Researcher: The target is 2-amino-4-hydroxy-6-hydroxymethyldihydropteridine pyrophosphokinase, a folate biosynthesis enzyme, from Sutterellaceae. The site is a helical surface flanked by loops, and the binder is a 74-residue minibinder.

Target sequence: MKKAFVALGANLGNPVEMLHAALDDMRALPGVEVLRVSRFYRTSPVDSSGPDYVNAVASVTFEGTPEAFLHELQAIEERRGRVRPAGVHNAPRTLDLDLLEVEGEVRSTAFLTLPHPRMTERLFVLVPLRDVAPDWRAPNGERAAELIEAVRRADATQKIEPLEATEASEAVDSDDPRDER

Starting binder: MFERLTDEDLDRLAEELTEPYERPMPVEEPKAMIRRVLERYGEENFRRLQAHIRYAGLRYLMSAVIEEVRAEAQ

Co-folded model of the target and the binder:
């Protein structure tokens, strides 16, 4: 059993439902257990014209190698991201799953770099990571809280806020036919 | 044209297909590897091989490759 953190992100359709579906797909993988899931956060894409993202971090355990686990995550991304509404042109990407860190494992290959090389620069990783691992430390010994403050000072363009509880649950109103039209 | 593989052959191929999936070193994209297996042994053997694969994601990719090959053949 290996402990890991996975970053989740989605910005297409109903991203909250997408993150819940991805978490369920991860729970269904043989030998994988989801231990904790962070709050969900809304983040603004500064460098793209797409919709806002919803982001989260999960702590998990898995069996086998980190490479096999990354392949399993990529298969979830492909399955969830391959479905497009008919006739929709240029639809944004639907799901990102990133393997952030595997306890006791270091990788520096083109396929897999562990710890993830940019996790310490991204509020949409650091903020939810703190929810699931408040005692987490970067390889250089810095805490998530210290890194969050450093990123905010260095890059004011990263905006992040927690979702309201009603927004983070299944979208009950998505089943409600519109009645103002 | 394709000889029917024995169960021993299927077990060996399943190990060969899963080894790159577990390696610490990167390999070519899994779909390219899977496609070569389908082309070499044929769809009937390939579907039997799929039942010997322990990784759910790899089984999913095997199904996706069959769909892609069928779409190209029309």
């Amino acid at each position: 059993m290996k402990k890991a953190f996975v970053a989740l992100g989605a910005n297409l359709g109903n991203p909250v439902e997408m993150l819940h579906a991805a978490l369920d797909d991860m729970r269904a993988l043989p030998g994988v257990e989801v231990l904790r899931v962070s709050r969900f956060y809304r983040t603004s894409p500064v460098d793209s014209s797409g919709p806002d993202y919803v982001n989260a971090v999960a702590s998990v355990t898995f069996e086998g190698t980190p490479e096999a686990f990354l392949h399993e995550l990529q298969a979830i991304e492909e399955r969830r991201g391959r479905v497009r509404p008919a006739g929709v042109h240029n639809a944004p990407r639907t799901l990102d799953l990133d393997l952030l860190e595997v306890e006791g494992e270091v990788r520096s290959t083109a396929f897999l770099t562990l710890p993830h090389p940019r996790m310490t620069e991204r509020l949409f990783v650091l903020v939810p990571l703190r929810d699931v691992a408040p005692d987490w430390r970067a390889p250089n010994g810095e805490r998530a809280a210290e890194l969050i403050e450093a990123v905010r000072r260095a890059d004011a363009t990263q905006k992040i806020e927690p979702l309201e509880a009603t927004e983070a649950s299944e979208a009950v109103d998505s089943d409600d036919p519109r009645d103002e039209r | 044209m394709f000889e029917r593989l024995t169960d021993e052959d299927l077990d060996r191929l399943a190990e060969e297909l899963t080894e790159p999936y577990e390696r610490p070193m990167p390999v070519e994209e899994p779909k390219a590897m899977i496609r070569r297996v389908l082309e070499r042994y044929g769809e009937e053997n390939f579907r039997r091989l799929q039942a010997h694969i322990r990784y759910a994601g790899l089984r999913y990719l095997m199904s996706a490759v069959i769909e892609e090959v069928r779409a190209e053949a029309q």

Modeller: The helical part of the site runs from target E67 to R79, with target P30, T65 and F111 among the surrounding loop residues. All structures and binding effects here are computed predictions, not experimental measurements. Each candidate is compared with the reference, meaning the best design so far.

Researcher: Binder R54 sits in a loop and grazes target P30. For predicted binding, is R54→M an improvement or a regression over the starting design?

Modeller: A regression, so the start remains the reference. The candidate cannot be placed reliably on the target. Losing the positive charge near an acidic site may matter, but such a faint contact does not explain the result.

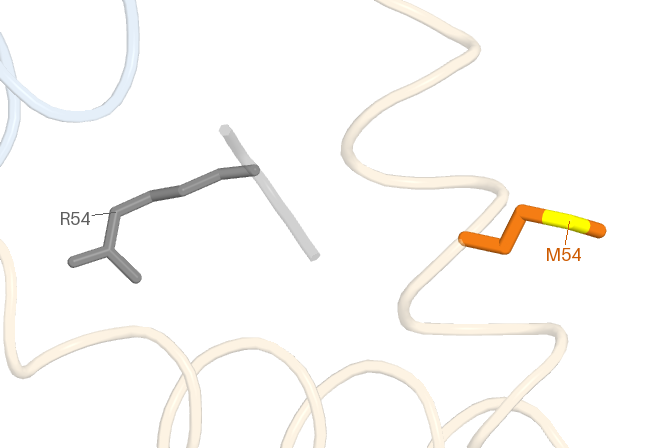
R54→M laid onto the earlier design's pose, with the old side chain gray and the new one orange; target residues, blue in close-ups, are too distant to be drawn here. Only one of the repeated predictions is pictured each time, with dashes for its possible hydrogen bonds; the text counts only contacts that most of the models share.

Researcher: Binder Y21, in helix 1, rests against target H71 and E72 and hydrogen-bonds to the latter. Which way does predicted affinity move with Y21→F?

Modeller: Downward, and tyrosine stays. No dependable pose emerges. Phenylalanine keeps the ring but lacks the hydroxyl, so losing the bond to target E72 is a plausible cause.

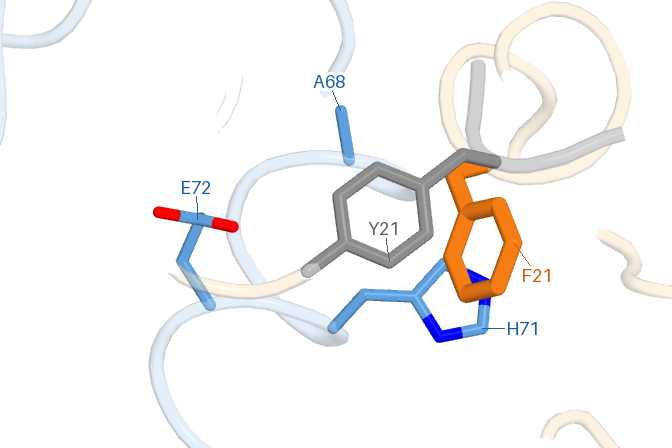
Y21→F laid onto the earlier design's pose, with target A68, H71 and E72.

Researcher: Binder P24, in the loop after helix 1, lies against target E67. Does P24→G tighten or loosen the modelled complex?

Modeller: It tightens the modelled complex greatly, and this candidate becomes the reference. G24 only brushes target E67, H71 and F111, but neighbouring binder M25 gains a backbone hydrogen bond to target H71. Proline restricts the backbone, whereas glycine allows unusual angles, so the loop can probably settle into a better fit.

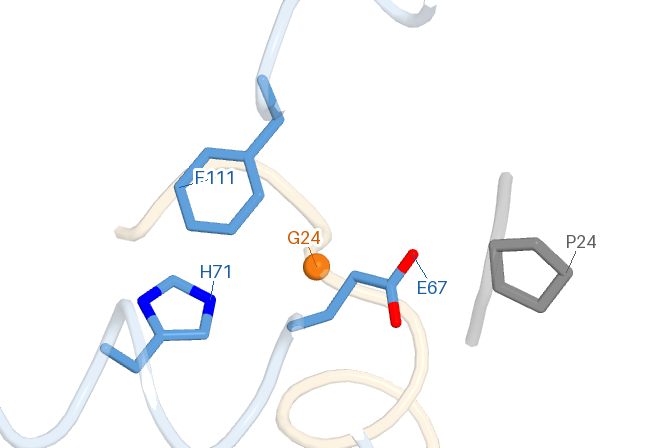
P24→G with the old binder laid onto the new pose, beside target E67, H71 and F111.

Researcher: With binder G24 making those light contacts, is G24→R a predicted improvement or a regression?

Modeller: A large regression, so glycine is kept. The binder adopts a different pose, in which R24 hydrogen-bonds to target T43 and N55, lies against target P45, Y53 and F124, and pairs backbone to backbone with target V46. These residues lie outside the original site, which suggests that the original arrangement accommodates arginine poorly.

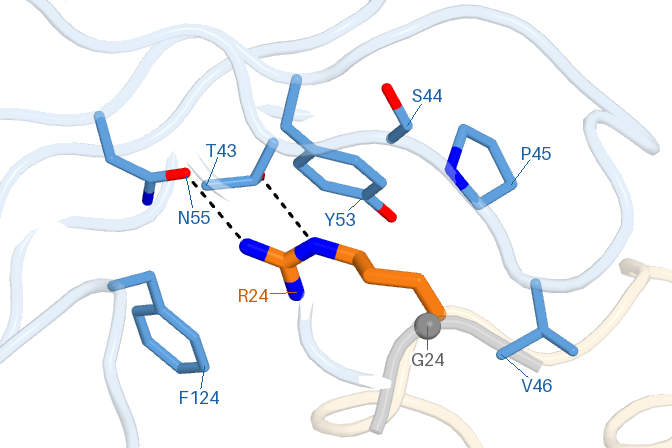
G24→R with the old binder laid onto the new pose, beside target T43, P45, V46, Y53, N55 and F124.

Researcher: Binder L58, in helix 4, has only a glancing contact with target E72. Where does L58→Q take the expected affinity?

Modeller: Far downward, and the reference stands. There is no trustworthy pose to inspect. Leucine may help hold the start of this helix in place through hydrophobic packing, which polar glutamine would do less well.

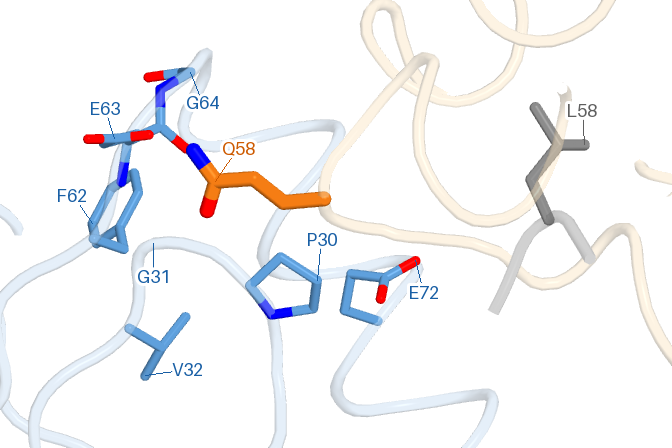
L58→Q laid onto the earlier design's pose, with target residues including P30, F62, E63 and E72.

Researcher: In the reference carrying G24, binder Y21 contacts target A68, H71 and E72, still hydrogen-bonding to that glutamate. Does Y21→F tighten or loosen this modelled complex?

Modeller: It is predicted to loosen it greatly, so Y21 remains. F21 still meets target A68 and H71 but loses both the packing and the bond with target E72. Only the hydroxyl differs, which points to its hydrogen bond with the carboxylate as an important anchor.

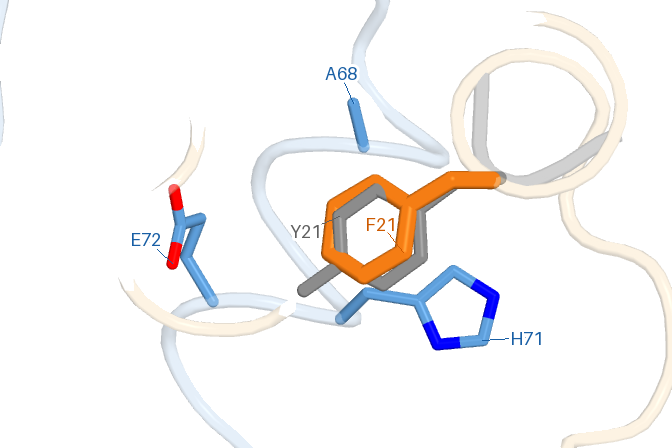
Y21→F with target A68, H71 and E72.

Researcher: Besides those contacts of binder Y21, binder E22 in helix 1 has a backbone hydrogen bond to target T65, and binder R54 skims target P30 and G64. Are Y21→W, E22→R and R54→L together an improvement or a regression in predicted binding?

Modeller: A large regression, and none is carried forward. The binder's placement becomes uncertain. Bulkier tryptophan may not reproduce tyrosine's bond, while the other changes reverse one charge and remove another, but their effects cannot be separated.

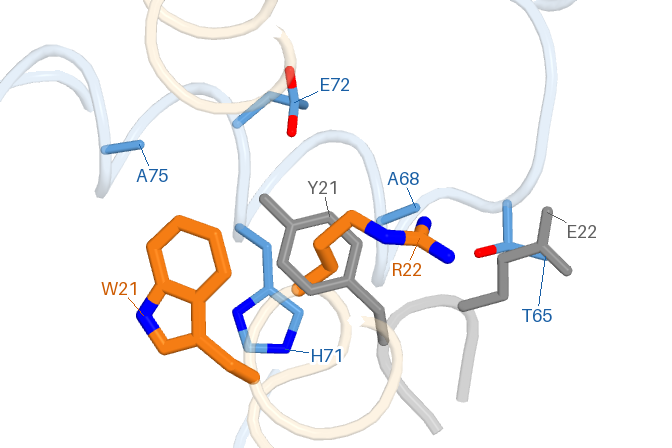
Y21→W and E22→R laid onto the earlier design's pose, with target T65, A68, H71, E72 and A75.

Researcher: Binder Y55, in the loop before helix 4, leans on target A68 and E72. Which direction does computed affinity move with Y55→R?

Modeller: Sharply downward, so tyrosine is retained. The candidate has no well-defined pose. Arginine might seem a natural partner for target E72, but a flat ring probably covers the small alanine and the glutamate's carbon chain better than a flexible, charged side chain does.

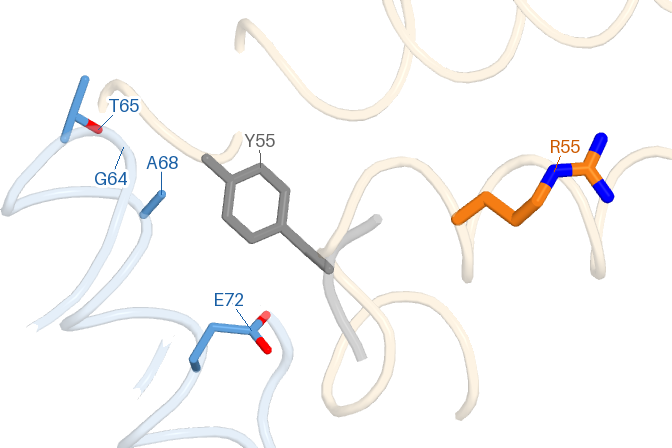
Y55→R laid onto the earlier design's pose, with target G64, T65, A68 and E72.

Researcher: Binder Y21 spans target A68, H71 and E72. Does Y21→T tighten or loosen the complex in the model?

Modeller: The modelled complex is much looser, and the reference holds. The new contacts cannot be read reliably. Threonine has a hydroxyl, but is probably too short to put it where tyrosine does, and it offers no ring for packing.

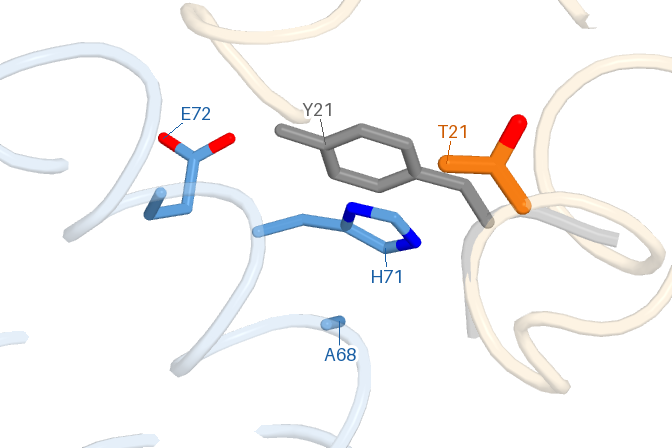
Y21→T laid onto the earlier design's pose, with target A68, H71 and E72.

Researcher: Binder Y60, in helix 4, lies along target E78 and R79, while binder Y21 and E22 bond to target E72 and T65 respectively. Is combining Y21→F, E22→S and Y60→S a predicted improvement or a regression?

Modeller: A large regression, so all three are dropped. No convincing pose is found. Y21→F alone is already very costly in this reference, so the result says little about either serine.

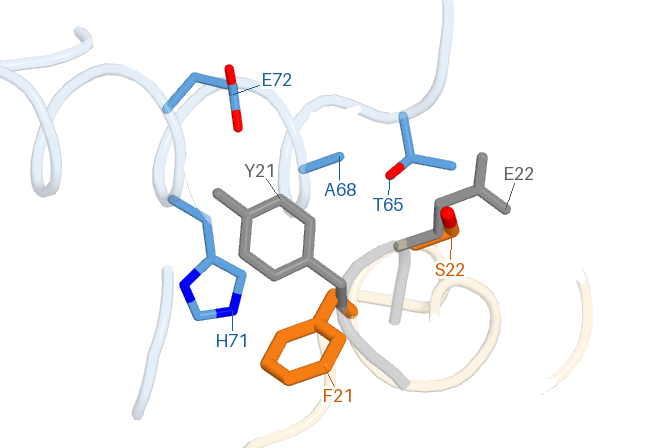
Y21→F and E22→S laid onto the earlier design's pose, with target T65, A68, H71 and E72.

Researcher: Binder E22 meets target T65 through a backbone hydrogen bond. Which way does predicted affinity go with E22→Q alone?

Modeller: Downward, and glutamate stays. Q22 keeps the backbone bond, and binder Y60 even gains a hydrogen bond to target R82, so the contacts do not explain the decline. The negative charge may contribute indirectly.

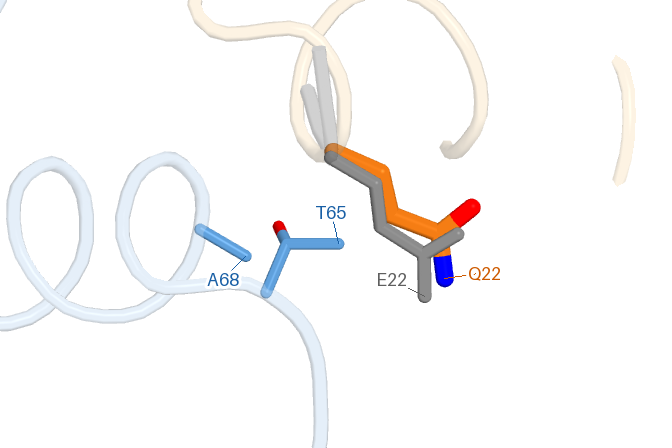
E22→Q with target T65 and A68.

Researcher: Y60→D replaces the binder ring lying against target E78 and R79 with a short acid. Does the modelled complex tighten or loosen?

Modeller: Neither; predicted binding is about the same, and the reference keeps Y60. D60 forms a salt bridge with target R79. That attraction may offset the lost packing, suggesting that this position has more than one way to engage the target.

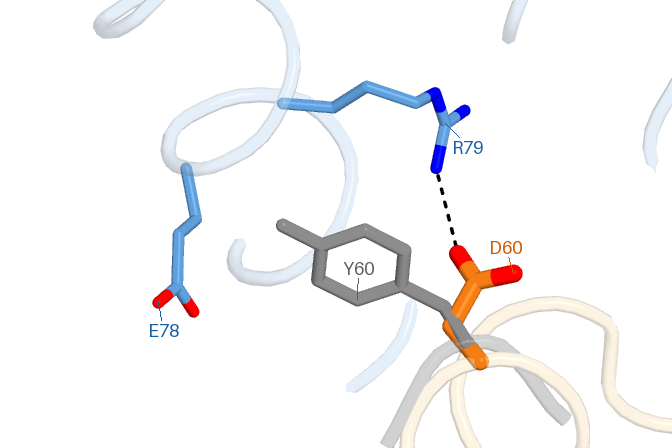
Y60→D with target E78 and R79.

Researcher: Binder L13 and A14, in helix 1, have no consistent contact with the target, while binder Y60 meets target E78 and R79. For predicted binding, are L13→A, A14→R and Y60→W together an improvement or a regression?

Modeller: An improvement, and all three enter the reference. W60 covers the same two target residues. Elsewhere, binder M25 now nestles against target H71, binder K31 recovers the salt bridge to target E78 seen in the starting design, and binder L58 gains a backbone hydrogen bond to target E72. The larger ring or an adjustment of helix 1 could seat the binder better, but no single change can take the credit.

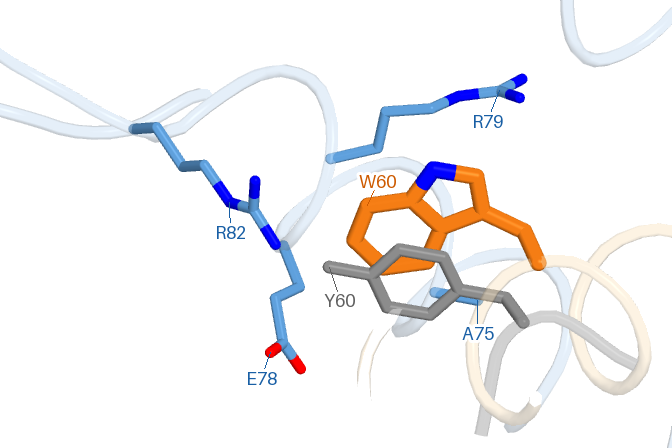
Y60→W with target A75, E78, R79 and R82.

Researcher: In binder helix 4, A56 has a backbone hydrogen bond to target E72, R59 grazes target P30, and L61 sits against target A75. Where does expected affinity move with A56→R, R59→K and L61→M?

Modeller: Far downward, leaving the reference as it is. The pose is too uncertain to interpret. Arginine might crowd the helix start where target E72 binds, or methionine might fit target A75 less well, but the cause is not isolated.

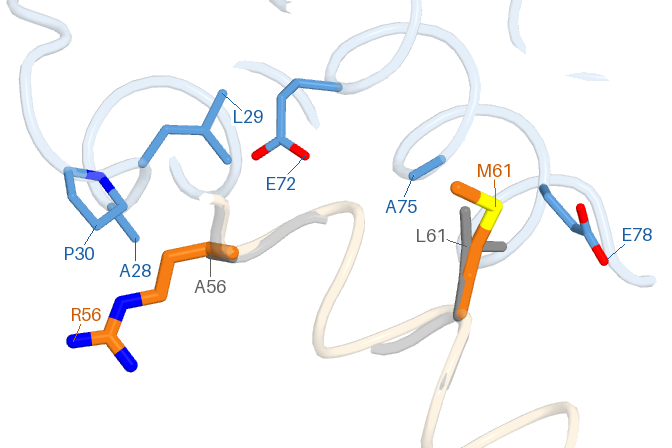
A56→R and L61→M laid onto the earlier design's pose, with target A28, L29, P30, E72, A75 and E78.

Researcher: Binder A64, further along helix 4, just reaches target R82. Does A64→Q tighten or loosen the computed complex?

Modeller: It tightens the computed complex, and Q64 joins the reference. The glutamine has no lasting target contact itself, although binder P26, in a loop, now rests on target A110 and F111. The effect may be an indirect shift in seating; the local contacts do not account for it.

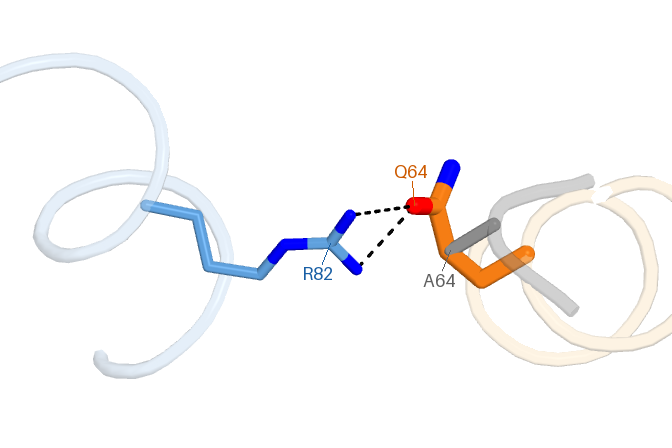
A64→Q with target R82.

Researcher: Binder E22 still has its backbone bond to target T65. Is E22→T a predicted improvement or a regression?

Modeller: A large regression, so E22 is kept. The bond survives, and again the contacts give no explanation. Both glutamine and threonine remove the charge, and threonine also branches close to the backbone, which tends to suit helices poorly and might explain its greater cost.

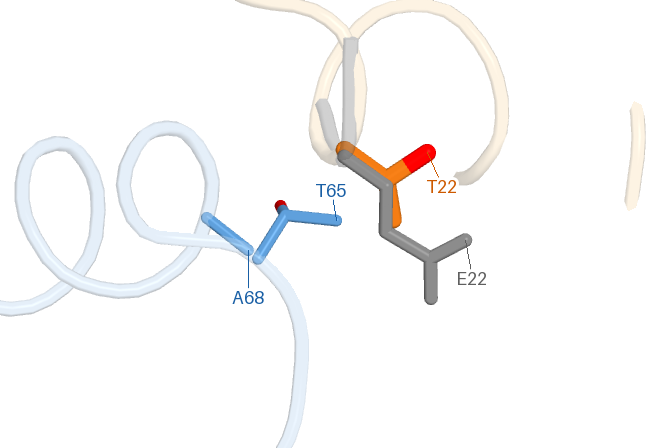
E22→T with target T65 and A68.

Researcher: Binder R23 in helix 1 brushes target E67, binder V27 in the following loop has no regular target partner, and binder W60 covers target E78 and R79. Which direction does predicted affinity take with R23→A, V27→T and W60→Y?

Modeller: Downward, and none is adopted. A23 still brushes target E67 and T27 still lacks a partner, while Y60 keeps target R79 but loses the packing against target E78. That fits a preference for the larger ring, though the other two changes could contribute.

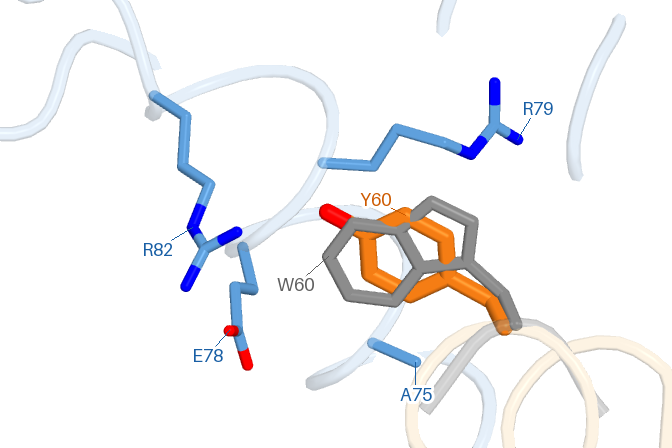
W60→Y with target A75, E78, R79 and R82.

Researcher: Which candidate is best overall?

Modeller: The one carrying L13→A, A14→R, P24→G, Y60→W and A64→Q. It is predicted to bind far better than the start, and its interface is modelled with confidence.

Its sequence: MFERLTDEDLDRAREELTEPYERGMPVEEPKAMIRRVLERYGEENFRRLQAHIRYAGLRWLMSQVIEEVRAEAQ

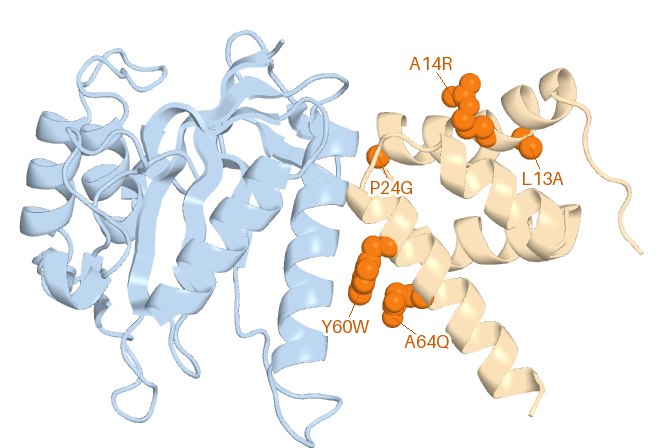
The whole final complex, with the target pale blue, the binder pale orange and the side chains that differ from the start as orange spheres.

Researcher: What does this target want from a binder?

Modeller: The predictions favor an interface built around target E72. It takes a hydrogen bond from binder Y21 and backbone hydrogen bonds from binder A56, G57 and L58, at a helix start, where exposed amide groups suit a carboxylate. Tyrosine is preferred at binder position 21, apparently for its hydroxyl and reach, and at 55, where its ring covers target A68 and E72.

They also favor glycine at binder position 24, in a loop that lays M25 against target H71 and P26 against target A110 and F111. Around this, binder P30 meets target H71, binder L61 meets target A75, and binder K31 and R54 form salt bridges with target E78 and E63 respectively. Binder position 60 has some latitude: tryptophan spans target E78 and R79 in the best design, while aspartate performs on par with tyrosine. Glutamate at binder position 22 and glutamine at 64 are favored for less clear reasons.

In the binder, the predictions argue against proline or arginine at 24, phenylalanine or threonine at 21, glutamine or threonine at 22, methionine at 54, arginine at 55 and glutamine at 58. Above all, they favor leaving the tyrosines and the helix start around target E72 undisturbed.